The target is the UPF0122 protein DBY22_03915 from Bacillota, possibly a single domain of it.

Target sequence: MENSRFTRSMLLDFYGELLTDKQRECFDLHYNEDLSLAEIAEQLGVSRQGVWDNIRRAETAMEDIEAKTGLLRRFEENRRELESLLTRLEALTGMTQGEAQDAARAAAEEVRAIIARG

Starting binder: RRRRRDESPEERELRRLFRRRRAYRRYRRYKYIVRVVDEEGFDDPLLLRFVRRLRRKIREYERRNR

Co-folded model of the target and the binder:
Amino acid sequence: MENSRFTRSMLLDFYGELLTDKQRECFDLHYNEDLSLAEIAEQLGVSRQGVWDNIRRAETAMEDIEAKTGLLRRFEENRRELESLLTRLEALTGMTQGEAQDAARAAAEEVRAIIARG
Amino acid sequence: RRRRRDESPEERELRRLFRRRRAYRRYRRYKYIVRVVDEEGFDDPLLLRFVRRLRRKIREYERRNR
């Protein structure tokens, strides 16, 4: 699993309720609000090491559950499959005319809506 | 909490809309998680406690947004 900011934000969306309030807050401020460890420490009145410890514990807790369940992996795989299908439907729209084109366009819209809902 | 000091009314409204959209996305993710855990039959105590908490959050969201 990538350690990108996007992936970290997705872990929080899935598993944030596993975390203590402090862990969730530190993780959210760092990865979603883009605060440095020093800025978080100042804002919360704790040490930078304490902030780092909270973030690391949050990562461990969420990664441990993800290792057991694969929920985020399954979601991302399904999303990639839908995006591939959308690409193919868009290509079909460009290769067809009339009723076939209308049907391809309608199917693309349905897939697009499913992707947007998350 | 850190905020942009010179945020326009338009930027503030956009931030509010993103927050609502994120809340809805999270709600849908919680429903997905609960469904998959129920279907798979996981019996890990920590996972089941987590799912119980998610069910509470789902109910809270539905009450607020109906």

All structures and binding outcomes here are computed predictions, with no measured affinities behind them.

## Trial 1

The binder received E to V at position 40, F to Q at 42, F to R at 50 and K to Q at 57. E40 had formed a salt bridge with target R74, while F42 lay against target T69, F50 against target Y15, E17 and L18, and K57 against target E17.

The result was a large predicted loss, and the start remained the running best. No reliable pose emerged. Removing a charge pair and making two aromatic positions polar could each have hurt.

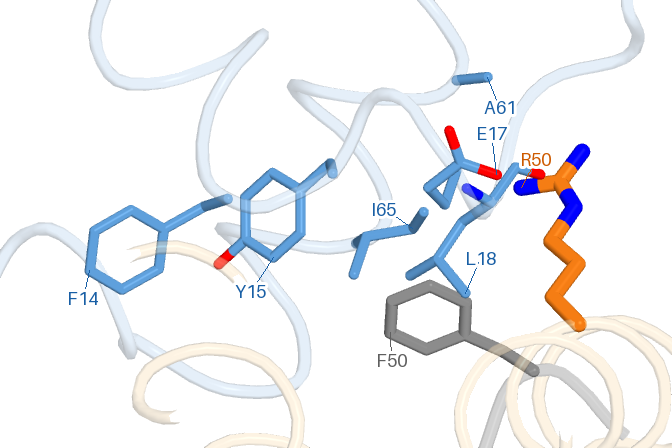
F to R at position 50 near target Y15, E17 and L18, with the old side chain gray, the new one orange and target residues blue. In every panel, a dashed line is a polar contact in that particular model; only those that persist from model to model count as bonds in the text.

## Trial 2

Next came R to L at position 29, Y to M at 32, L to M at 47 and F to G at 50. R29 had touched target F14 and F75, Y32 target F14, L47 target T69, and F50 the target patch around L18.

A large predicted loss ruled this out. The binder could not be placed with confidence. Glycine leaves no side chain for packing and weakens helices, making it a plausible but unproven culprit.

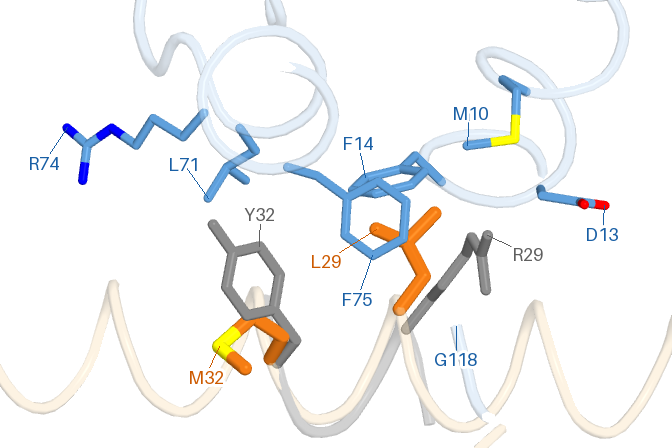
R to L at 29 and Y to M at 32, overlaid on the earlier pose near target F14 and F75.

## Trial 3

L to M at position 54 altered a residue in the binder's second helix that rested against target E17.

This was a predicted loss and was dropped. M54 left E17 and only grazed target F14, and new contacts from binder R22 and R25 did not compensate. A branched side chain may fit here better than a long, flexible one.

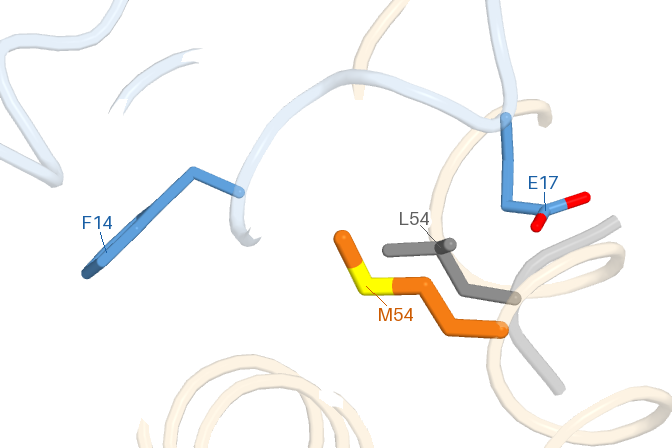
L to M at position 54, with target F14 and E17.

## Trial 4

The same leucine, against target E17, was shortened by L to V at position 54.

Predicted binding was essentially unchanged, and leucine stayed. Valine still reached E17, consistent with a branched side chain being enough.

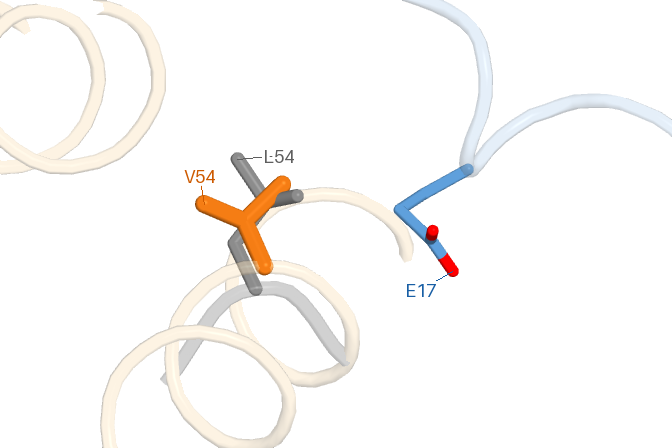
L to V at position 54, with target E17.

## Trial 5

L to V at position 47 trimmed a second-helix residue that touched target T69.

The predicted gain made this the running best. V47 met both K68 and T69 of the target, while binder V36, D44 and F50 added packing against target R74, K68 and I65, respectively. The smaller side chain probably let its neighbours settle closer.

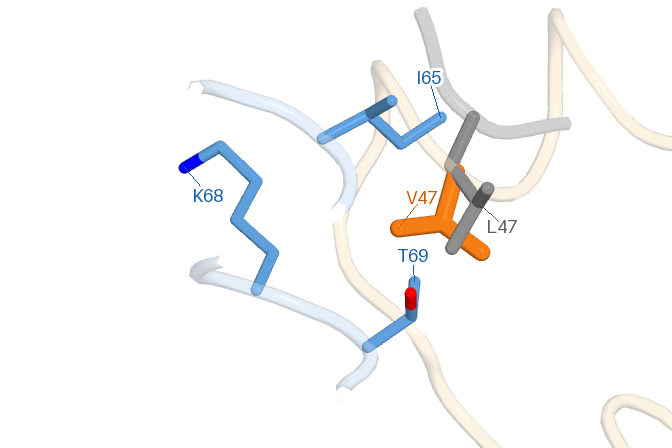
L to V at position 47, with target I65, K68 and T69.

## Trial 6

K to H at position 57 replaced a lysine lying along target E17.

The prediction hardly moved, so lysine was retained. Histidine kept the packing and added a hydrogen bond to E17, perhaps only offsetting the loss of a full positive charge.

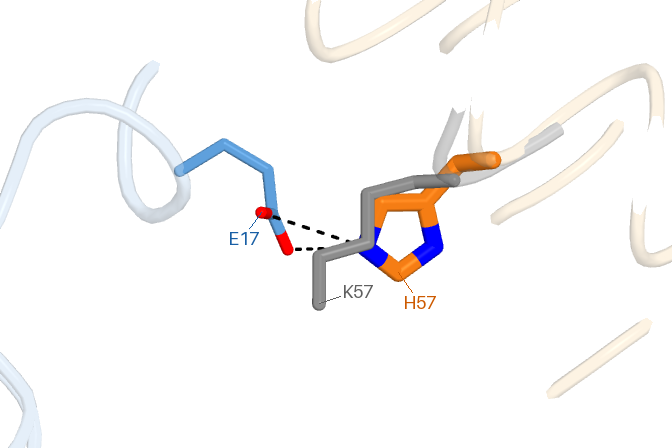
K to H at position 57, with target E17.

## Trial 7

This trial combined R to E at position 28, Y to L at 32, D to L at 44 and R to K at 53. R28 had lain against target R117 despite their like charges, and Y32 against target F14 and F75. D44 had formed a salt bridge with target K68. R53 had bonded to target E17's side chain and backbone, close to the like-charged target R24.

The variant was discarded with a large predicted loss. It had no dependable pose, but losing the aromatic ring and the K68 charge pair are reasonable suspects.

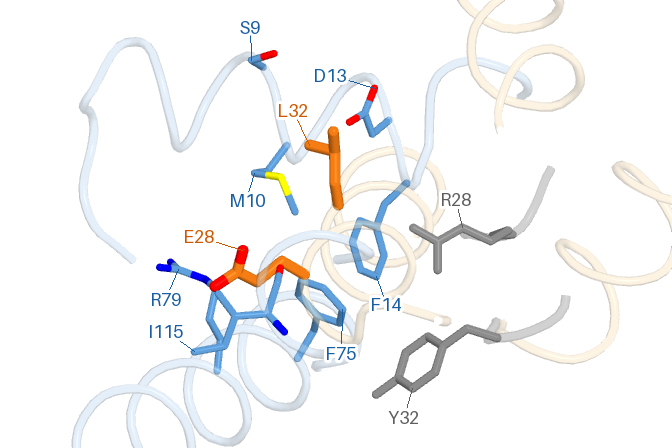
Y to L at 32 and R to E at 28, overlaid on the earlier pose near target D13, F14 and F75.

## Trial 8

The first helix received F to R at position 18, R to Y at 25, Y to L at 32 and I to Y at 33. Binder F18 had no lasting target contact, and R25 only brushed target D13 and R117. Y32 had touched target F14 and F75, and I33 target F14 and L71.

Another large predicted loss left the running best in place. R18 stayed clear of the target, Y25 met R117, and Y33 kept the isoleucine's partners. L32, however, lost steady contact, as did binder R29 with target F14 and binder V36 with target R74. Leucine may have been too short, or Y33 may have propped the helix away.

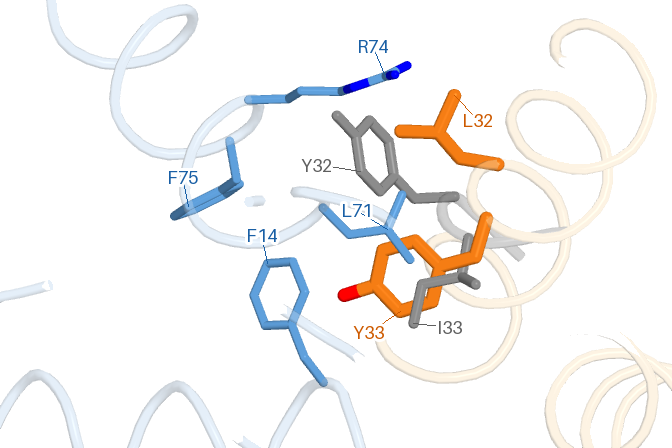
I to Y at 33 and Y to L at 32, with target F14, L71 and F75.

## Trial 9

R to K at position 28 kept the positive charge on a residue pressed against target R117.

With no appreciable predicted change, it was not adopted. K28 instead hydrogen-bonded to the backbone of target A116, suggesting that the R117 contact was replaceable.

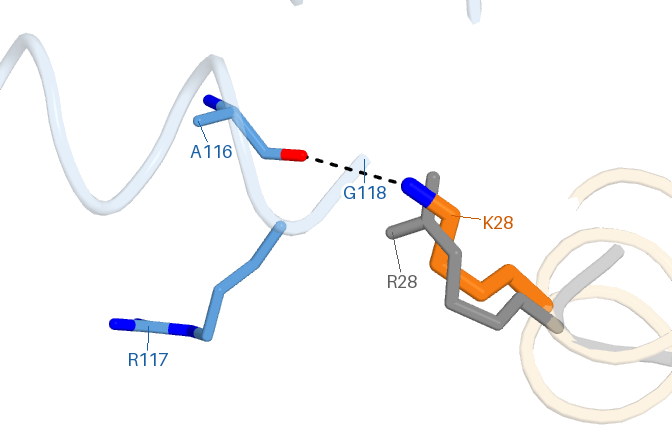
R to K at position 28, with target A116 and R117.

## Trial 10

R to E at position 25 reversed a charge that only skirted target D13 and R117.

The outcome was neither a predicted gain nor a loss, and arginine stayed. E25 made no persistent contact, as might be expected at the interface's edge.

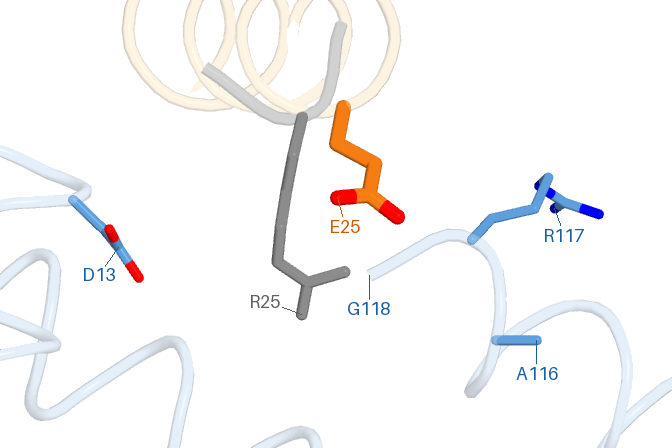
R to E at position 25, with target D13 and R117.

## Trial 11

R to N at position 29 shortened a side chain lying across target F14 and F75.

Predicted binding held level, and the substitution was set aside. N29 kept F14 but lost F75. Binder R25 and R26 formed salt bridges with target D13, possibly making up the difference.

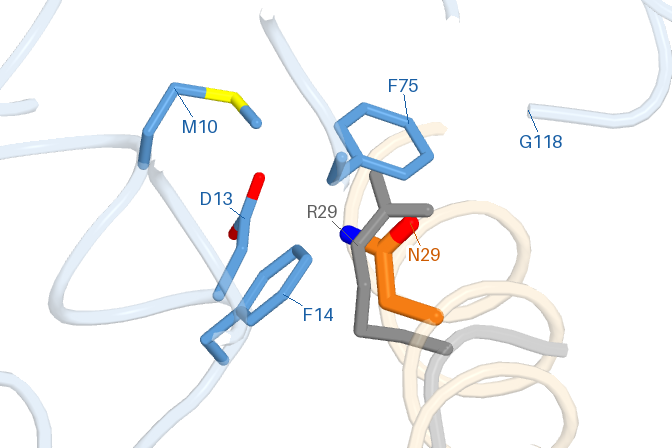
R to N at position 29, with target D13, F14 and F75.

## Trial 12

The substitutions were R to A at position 28, R to F at 29, I to D at 33 and F to W at 42. R28 had touched target R117, R29 target F14 and F75, I33 target F14 and L71, and the loop residue F42 target T69.

They brought a large predicted loss and were abandoned. No convincing pose remained. Aspartate against a hydrophobic patch is the likeliest cause, though it was never tested alone.

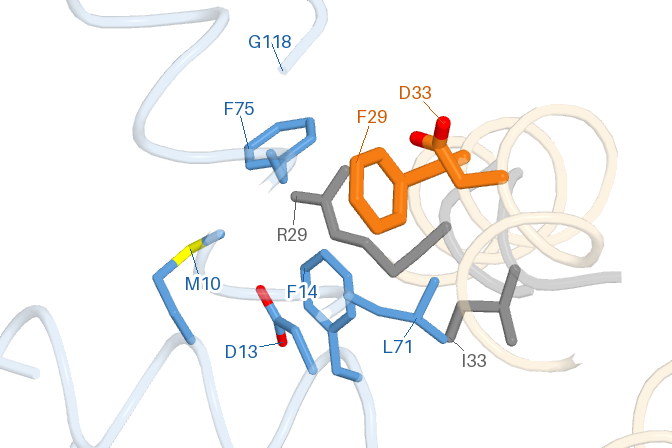
R to F at 29 and I to D at 33, overlaid on the earlier pose near target F14, L71 and F75.

## Trial 13

L replaced R at position 25, where the arginine had made glancing contact with target D13 and R117.

The running best stood, with no real predicted change. L25 only brushed R117. Since positive, negative and hydrophobic residues fared alike, this position apparently contributed little.

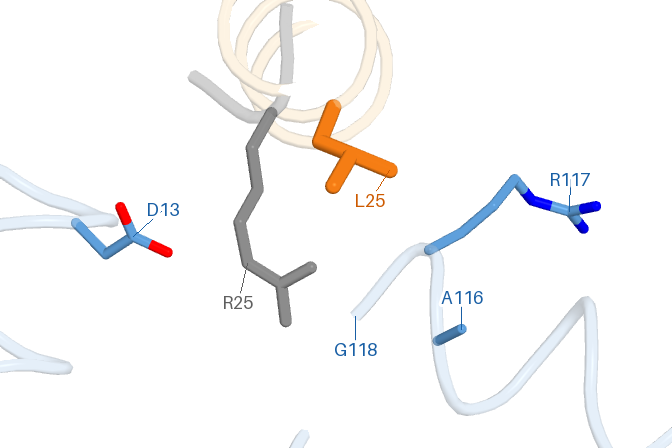
R to L at position 25, with target D13 and R117.

## Trial 14

Here the binder took R to P at position 5, F to L at 50, R to K at 53 and K to R at 57. R5 had no steady target contact. F50 had touched target Y15, L18 and I65, R53 had bonded to target E17, and K57 had rested against it.

Together they gave a predicted gain and became the running best. P5 stayed off the target, and L50 kept Y15 and L18. K53 lay against E17 and L18, while R57 took over the salt bridge to E17. Binder R22 and R25 paired with target E33 and D13, although binder Y30 lost E17. Repacking around E17 and L18 may explain the gain, but no substitution can be credited alone.

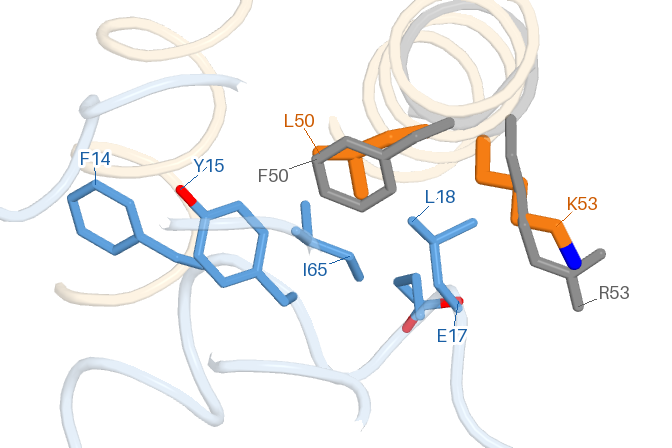
F to L at 50 and R to K at 53, with target Y15, E17 and L18.

## Trial 15

This trial made R to N at position 1, R to H at 26, E to Q at 40 and V to I at 47. R1 had no stable contact, R26 touched target D13, E40 formed a salt bridge with target R74, and V47 now only grazed target T69.

A predicted loss meant none was kept. N1 remained free, H26 hydrogen-bonded to D13 and I47 met T69, but Q40 scarcely reached R74. Binder R22 also lost its salt bridge to target E33. Neutralizing position 40 may have been costly, as may adding bulk at 47.

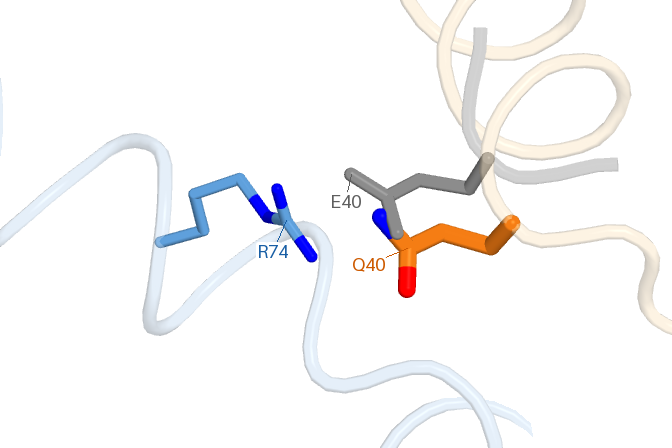
E to Q at position 40, with target R74.

## Trial 16

The first helix received P to D at position 9, R to K at 26, Y to F at 32 and D to A at 38. P9 and D38 had no steady target contacts, and R26 touched target D13. Y32 lay against target F14 and F75 and hydrogen-bonded to the latter's backbone.

A predicted gain carried all four forward. D9 and A38 stayed off the target, and K26 kept D13. F32 gave up the hydrogen bond but added packing against target R74, and binder R29 regained target F75. The ring may sit better without its hydroxyl, though alanine could also have stabilized the helix.

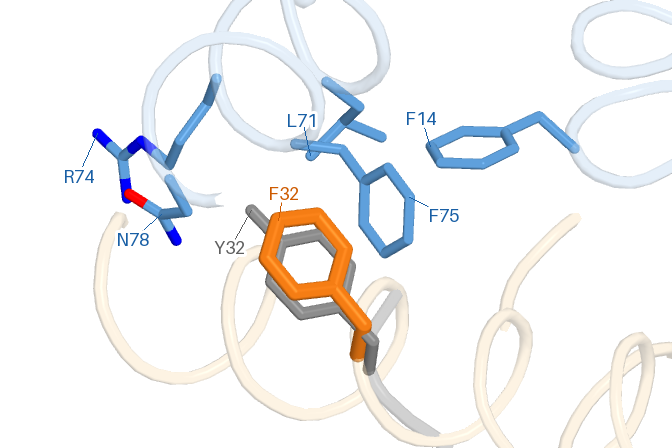
Y to F at position 32, with target F14, R74 and F75.

## What the target wants

The best design overall combined the substitutions from trials 5, 14 and 16, for a large predicted gain over the start and a confidently modelled interface.

Final binder: RRRRPDESDEERELRRLFRRRRAYRKYRRYKFIVRVVAEEGFDDPLVLRLVRKLRRRIREYERRNR

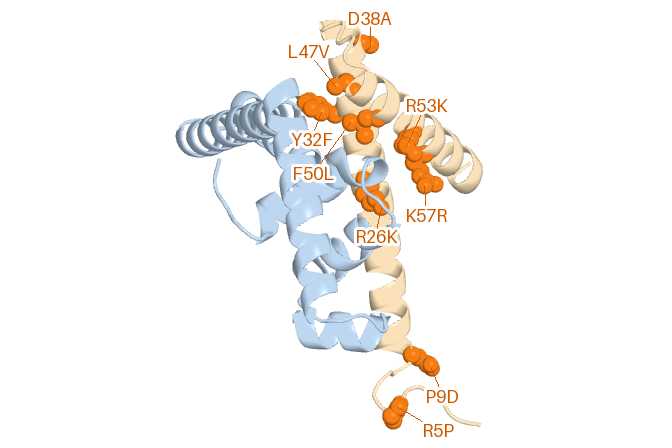
The final complex, with the target pale blue, the binder pale orange and side chains that differ from the start as orange spheres.

The predictions favor hydrophobic packing on two target patches. Against target F14, L71 and F75, the binder's first helix offers an aromatic ring at 32 and aliphatic residues at 33 and 36. Against target Y15, L18 and I65, the second helix offers leucines at 46 and 50. Nearby, the models favor valine over leucine at 47 and leucine or valine at 54, while F42 covers target T69.

Complementary charges border these patches: binder E40 meets target R74, D44 meets target K68, K53 and R57 flank target E17, and R29 meets target D13. Binder positions 25, 28, 29 and 57 each tolerated substitution.

The predictions argue against methionine at 54. Less certainly, because these came in combinations, they also discourage leucine at 32, aspartate at 33, arginine or glycine at 50, and removing the acids at 40 and 44.